Mutating a minibinder against a GINS subunit domain-containing protein

Our target was a GINS subunit domain-containing protein, with this sequence: MPKEKQDKKEKSIDKLKVNYTKLQKKYSLPSFDDLNEEFSIEKVADHETEYLLREVRRMVAEKVFNYLRTVETLINPTNAPMFVFSIVKSLKENDKKTLTDIYKELAKNELELIKLDLKYSEEKEAEFIKKAYKVWEKNSKILLGIIDSVEKNWDAKSELSGKSYFG

Its site was largely helical, with a nonpolar patch around L74, F83, V84 and I87 and charged residues at the margins. Every structure and binding outcome here came from computer prediction, not from experiment.

We began with this 84-residue minibinder: GISEDQIELILFKGWLRARLNPNDPDRIRRFARDLQSDDVYARFRDDGRGIRHLYIRARDRGRDYDFYFEADRRRRELTFRADN

Folding the sequences together gives this model.
């Protein structure tokens, strides 16, 4: 990126951070860096907005929605690629129950997202962001644990098969 | 060369990253970079039209297998294709 365009982008992000920090203090929101790490909220700086927390909330909600769809596919991989089906078949019953619990918790907020899009409320957007971040922190760790377990069991299966494509 | 089970795990990890990181293509790019080995080539491309491409080539017993993920952020669609 040319130096002049990079400087302009950095200034826009700095303005975003300043404006967000004011709202963070007002509503006790997570820090900019914490949200940006998971949800790339710096992209809100690409355009001026009158409704800063709506745009931040939309970034958070998009990832939560994709997480929800991913968990749904892990529970019911009917139309997923064959490698997904193969790996999901190796899930333990307890992990399937945990995935179902994650799905239910993430799905609770769908109607609230519709309401937030219909009428802007800075306070309600802030409330959603705080709740979603807490739910995300908890459930992303749980999902990561399930994925780590799948990887470990999959490696053990490969070793026990007695077959290796590496000779 | 890498085993078919290892290829499937790599594809599963790629699928997860493509679905979970709609606004952070750098996570997918780092995944592709970290996959690079004598037996695996991977390349990520964001085409500027909202479609992201993850290409993986895996070598098994001297034969190359090509795998393609396309993630359409706007339509929230992820497609996968394998070439023999």
């Amino acid at each position: 990126m040319p130096k002049e365009k990079q400087d302009k982008k950095e200034k826009s992000i700095d303005k975003l951070k300043v404006n967000y920090t004011k709202l963070q203090k007002k509503y006790s929101l997570p820090s900019f860096d914490d949200l940006n790490e998971e949800f790339s909220i710096e992209k809100v700086a690409d355009h001026e907005t009158e409704y800063l927390l709506r745009e931040v909330r939309r970034m958070v909600a998009e990832k939560v929605f994709n997480y929800l769809r991913t968990v749904e596919t892990l529970i019911n991989p009917t139309n997923a690629p064959m490698f997904v089906f193969s790996i999901v078949k190796s899930l333990k019953e307890n992990d399937k129950k945990t995935l179902t619990d994650i799905y239910k918790e993430l799905a609770k907020n769908e109607l609230e997202l519709i309401k937030l899009d219909l009428k802007y409320s800075e306070e309600k957007e802030a409330e959603f962001i705080k709740k979603a971040y807490k739910v995300w922190e908890k459930n992303s760790k749980i999902l990561l644990g399930i994925i780590d377990s799948v990887e470990k069991n999959w490696d053990a299966k490969s070793e026990l098969s007695g077959k290796s494509y590496f000779g | 060369g890498i085993s078919e089970d290892q290829i499937e795990l790599i594809l599963f990890k790629g699928w997860l990253r493509a679905r979970l990181n709609p606004n952070d293509p750098d996570r997918i790019r780092r995944f592709a970079r970290d996959l690079q080995s004598d037996d695996v080539y991977a390349r990520f491309r964001d085409d500027g039209r909202g479609i992201r491409h993850l290409y993986i080539r895996a070598r098994d017993r001297g034969r190359d297998y090509d795998f393609y993920f396309e993630a359409d952020r706007r339509r929230r669609e992820l497609t996968f294709r394998a070439d023999n």

Its first helix lay across the site, setting L11, F12 and W15 against the patch, with strand residues F69 and F80 alongside. At each step a script mutated the best design so far, the incumbent.

We first tried I2->L and D60->R, which together appeared to improve predicted binding. Neither position, one in the opening loop and one in the second strand, touched the target consistently before or after, and binder F12 actually lost contact with target V84. The contacts did not explain the gain, but the pair became the incumbent.

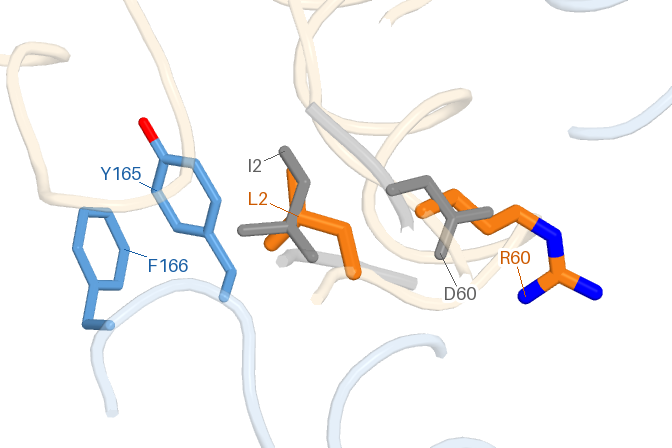
I2->L and D60->R with target Y165 and F166, showing old side chains in gray, new ones in orange and target residues in blue. Each close-up shows one of several predicted models, with close polar atoms joined by dashes; some don't hold up in repeat predictions, and the text doesn't count them.

Given L35->W, the variant was expected to fall far short of the incumbent. L35, in the second helix, had no lasting hold on the target, yet with tryptophan there the complex could not be modelled reliably. Perhaps the bulky ring disrupted the binder's own core.

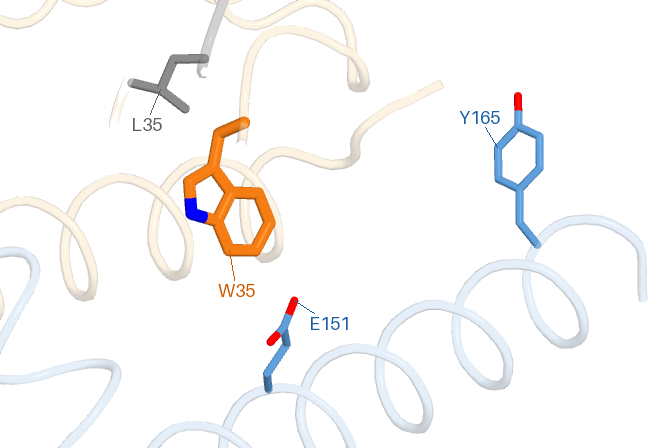
L35->W with target E151 and Y165.

The Y65->H substitution was roughly neutral for predicted affinity. Neither ring at this third-strand position engaged the target steadily, so there was presumably little to lose. We kept tyrosine.

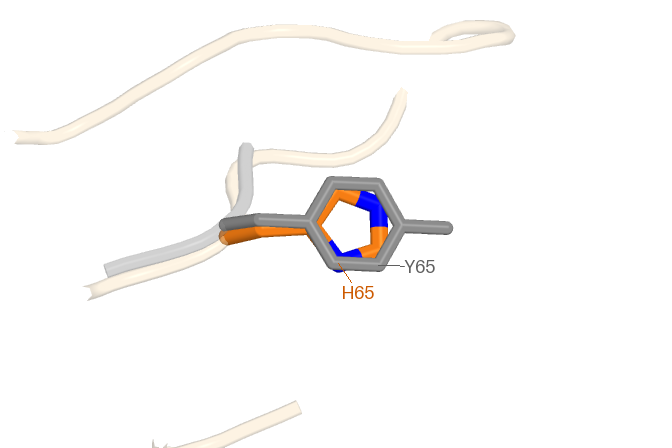
Y65->H, with no target residue near enough to draw.

L16->D appeared to impair predicted binding severely. The first-helix leucine had rested against target I147, whereas the aspartate variant found no convincing placement. Burying a carboxylate means stripping away its water, and a nonpolar neighbor probably offered nothing in return.

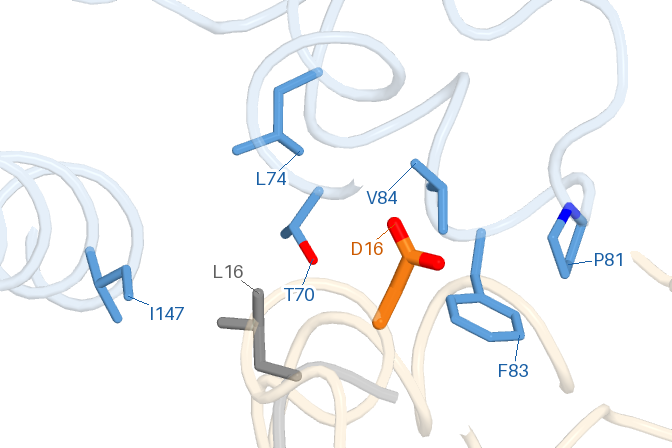
L16->D overlaid on the earlier design's pose, with target residues including T70, L74 and I147.

With L11->V and P22->E, the variant was expected to bind far less well than the incumbent. L11 had met target F83 from the first helix, and P22, in the following loop, had met target E62 and N66. Afterwards the binding mode was uncertain. A shorter side chain at F83 or a new acid beside E62 could have been responsible, and this step could not separate them.

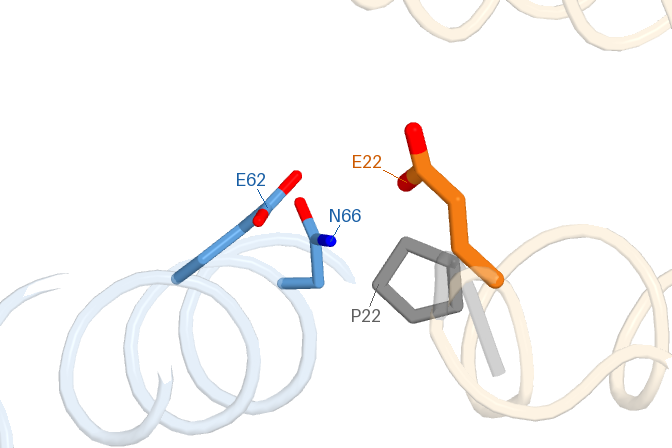
P22->E overlaid on the earlier design's pose, with target E62 and N66.

The I10->K substitution sharply reduced predicted affinity. Although it belonged to the binding helix, I10 made no regular target contact, and the lysine variant yielded no dependable complex. The isoleucine may have anchored that helix to the rest of the binder, a job poorly suited to a charged group.

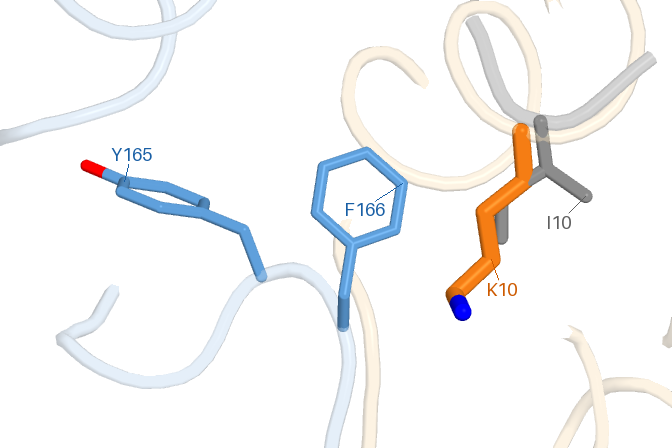
I10->K with target Y165 and F166.

L11->V on its own appeared to weaken predicted binding greatly. Where leucine had reached target F83, valine left the whole arrangement in doubt. Valine is shorter and branches close to the backbone, which suits a helix less well. This mutation was enough to account for the earlier loss alongside P22->E, whose own effect remained unknown.

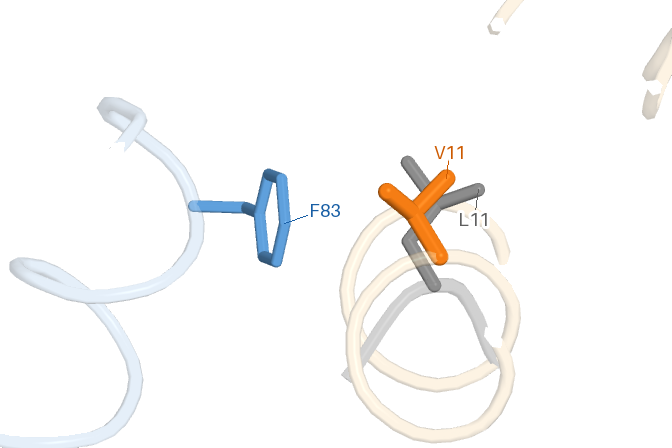
L11->V with target F83.

Given F80->I, the variant was expected to trail the incumbent by a wide margin. Isoleucine, in the fourth strand, still touched target P81 and F83, and binder F12 regained target V84. However, binder F69 lost F83, and binder E8 lost a hydrogen bond to target S86. The flat aromatic ring may have organized the cluster around F83 in a way isoleucine could not.

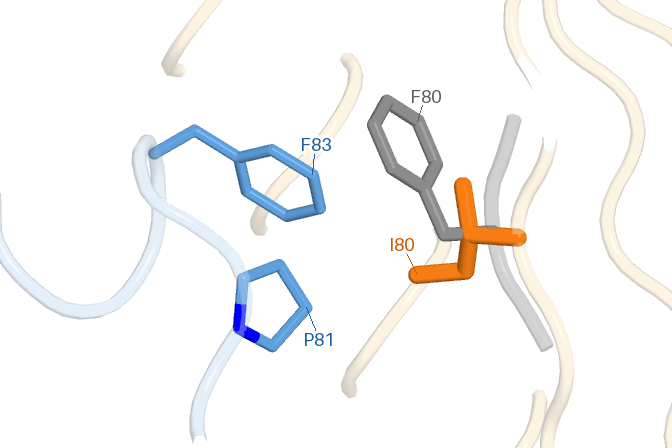
F80->I with target P81 and F83.

Together, L2->I and R19->S were about neutral for predicted affinity. Position 2 stayed clear of the target. On the first helix, R19 had hydrogen-bonded to target T70 and the backbone of target R69, while sitting near R69's like charge. Serine merely leaned on T70. The E8 bond to target S86 also went, while binder F67, F80 and A82 gained contact with target Y165. Losses and gains may have balanced, and the incumbent stayed.

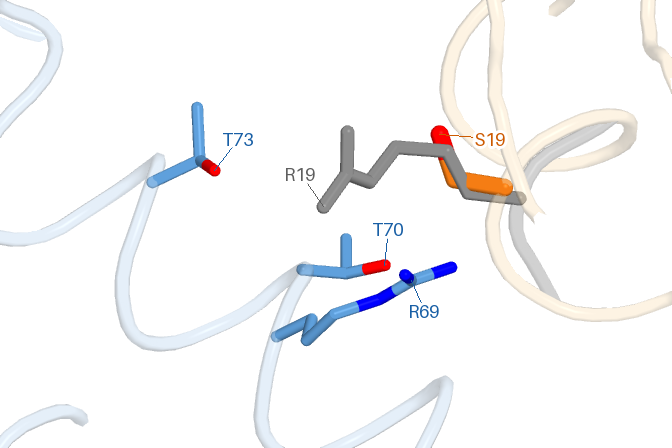
R19->S with target R69, T70 and T73.

D5->Q with I10->K appeared to damage predicted binding badly. D5, early in the first helix, had lain against target W154 and formed a backbone hydrogen bond with it, while I10 had no stable target partner. The variant could not be placed with confidence. Since I10->K had done the same alone, we learned little about glutamine.

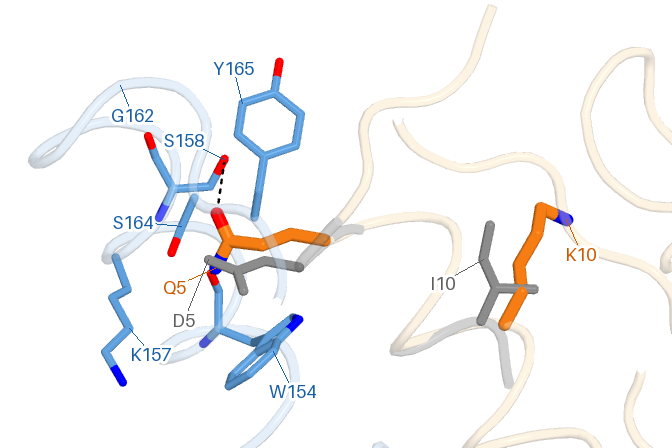
D5->Q and I10->K with target residues including W154, K157 and Y165.

Given F12->D, the variant was expected to land far below the incumbent. F12 had projected from the first helix onto target L74 and I87, and with aspartate no credible complex emerged. As at position 16, the likely cause was trading a large hydrophobic group for a charge against a greasy surface.

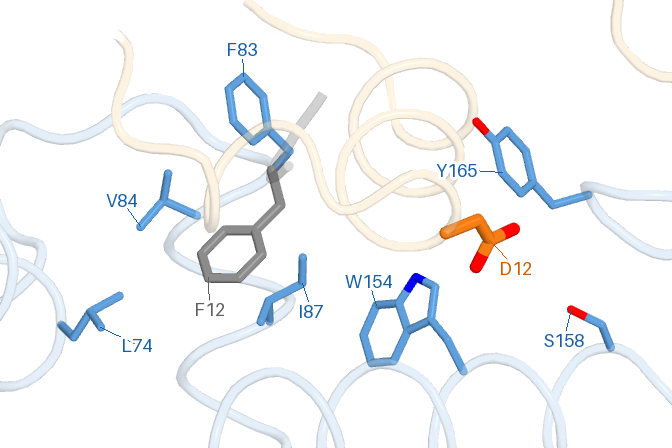
F12->D overlaid on the earlier design's pose, with target residues including L74, F83, V84 and I87.

The L11->Q substitution greatly lowered predicted affinity. Glutamine still reached target F83, but binder K13 lost its salt bridge to target E151, binder P22 left target E62, and the E8 bond to target S86 disappeared. Taken with valine, this suggested that position 11 needed both leucine's reach and its nonpolar character.

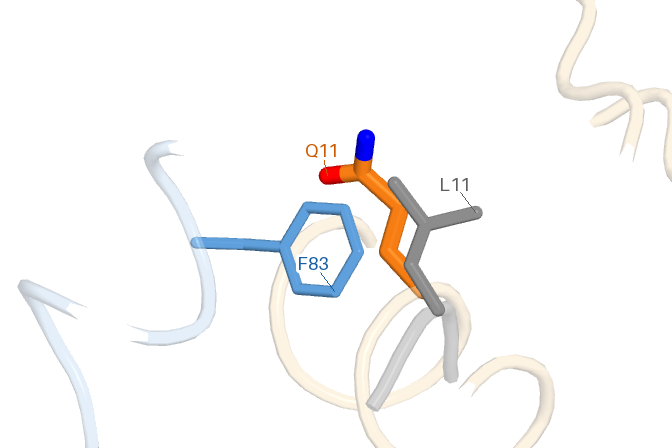
L11->Q with target F83.

D5->N appeared to improve predicted binding. Asparagine kept both the contact and the backbone hydrogen bond with target W154. Elsewhere, binder E8 and R19 lost hydrogen bonds to target S86 and T70, and binder P22 lost target E62, so the contacts offered no clear explanation. Removing a negative charge may have helped near the target's acidic D155 and E159. This became the incumbent.

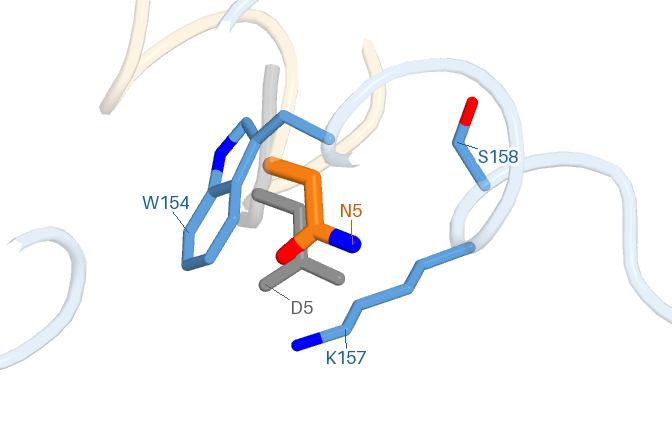
D5->N with target W154, K157 and S158.

With N5->D and N21->D, the variant was expected to fall well short of the incumbent. Position 5 held on to target W154. At the end of the first helix, N21's hydrogen bond to target K63 became a salt bridge, and binder R19 switched its hydrogen bond from target T73 to T70. Undoing the previous gain probably contributed, and extra negative charge near target E62 may have too. A new salt bridge was no guarantee of a better design.

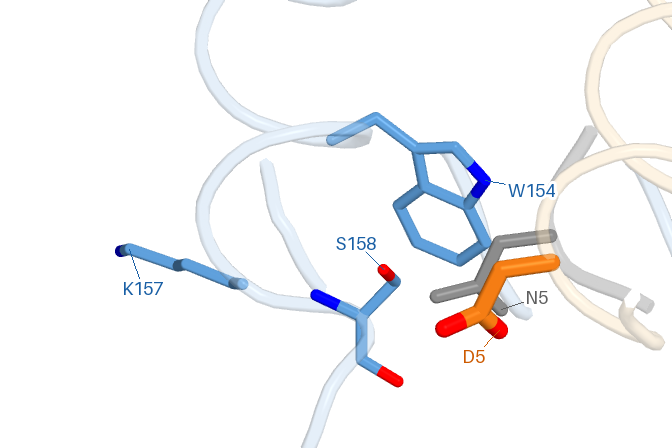
N5->D with target W154, K157 and S158.

The P22->A substitution enhanced predicted affinity. Proline had sat against target N66, which alanine only grazed. Binder N5 gained contact with target D155, binder N23 shifted from target M59 to E62, and binder N21 lost its bond to target K63. Freeing the loop from proline's rigid ring may have let the binder settle better. We carried alanine forward.

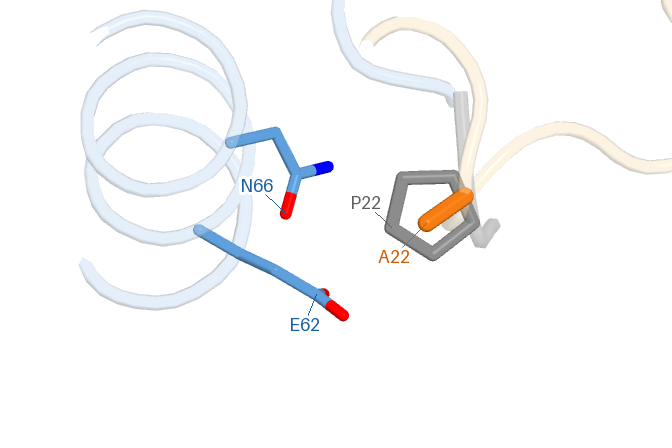
P22->A with target E62 and N66.

R17->Q appeared to have little effect on predicted binding. Neither side chain at this first-helix position engaged the target persistently. Binder N21 recovered its bond to target K63 and binder D24 formed a salt bridge with target K43, while binder N5 lost target D155. These shifts brought no net advantage, so arginine stayed.

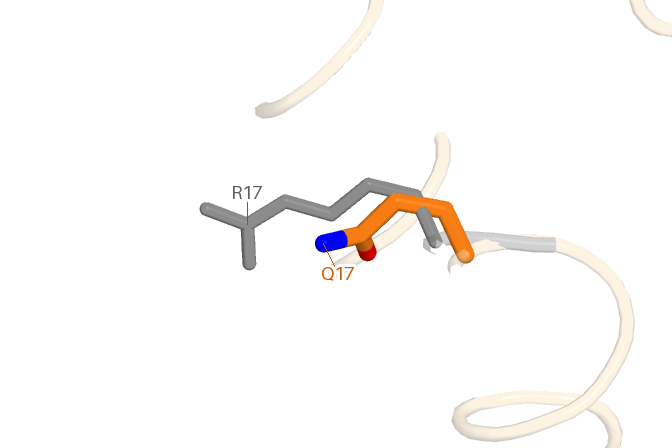
R17->Q, with no target residue near enough to draw.

Given G14->A and R17->Q, the variant was expected to roughly equal the incumbent. Both first-helix positions remained without a regular target partner, although binder L20 gained a backbone hydrogen bond to target N66 and binder N21 bonded to target K63. Alanine usually stabilizes a helix relative to glycine, but it added nothing evident to R17->Q, and neither was kept.

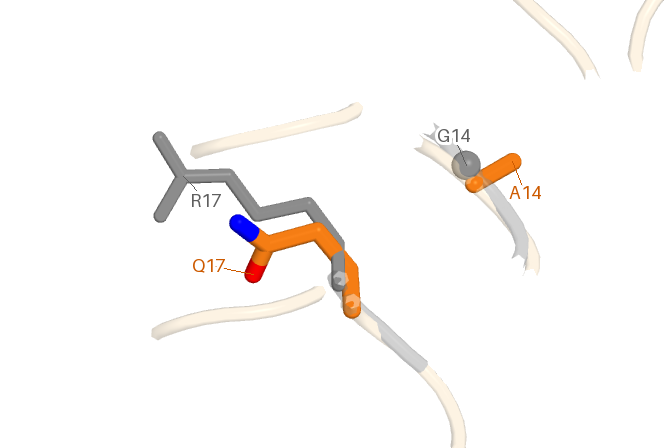
G14->A and R17->Q, with no target residue near enough to draw.

The best design overall carried I2->L, D5->N, P22->A and D60->R. It had a confidently modelled interface and was predicted to bind far better than the starting design.

Its sequence was: GLSENQIELILFKGWLRARLNANDPDRIRRFARDLQSDDVYARFRDDGRGIRHLYIRARRRGRDYDFYFEADRRRRELTFRADN

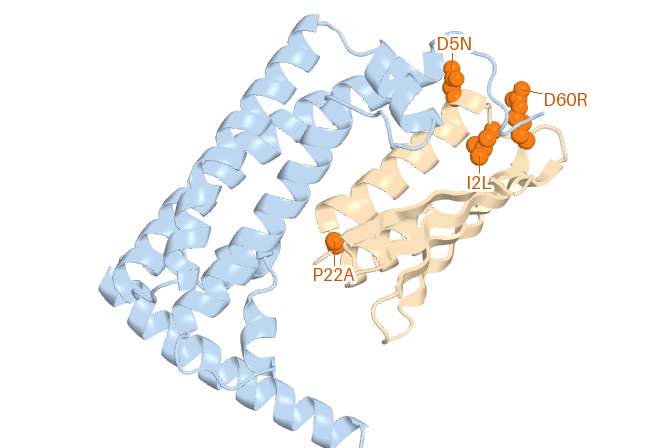
The final complex, with the target in pale blue, the binder in pale orange and side chains that differ from the start as orange spheres.

So what did this target want? The predictions favored a hydrophobic helical face: leucine at binder position 11 against target F83, phenylalanine at 12 against target L74 and I87, and leucine at 16 against target I147. They also favored an aromatic ring at 80 over target P81 and F83. Binder W15 spanned the same patch and binder K13 paired with target E151, though neither was mutated. In the final model, binder Y65, F67 and N84 also met the target's tail at Y165 and F166.

At the edges, the predictions preferred neutral asparagine to aspartate at binder position 5, beside target W154, and alanine to proline at 22, near target N66. They argued against acids at 12 and 16, valine or glutamine at 11, and isoleucine at 80. They also disfavored lysine at 10 and tryptophan at 35, where the original residues probably supported the fold that held the binding face in place.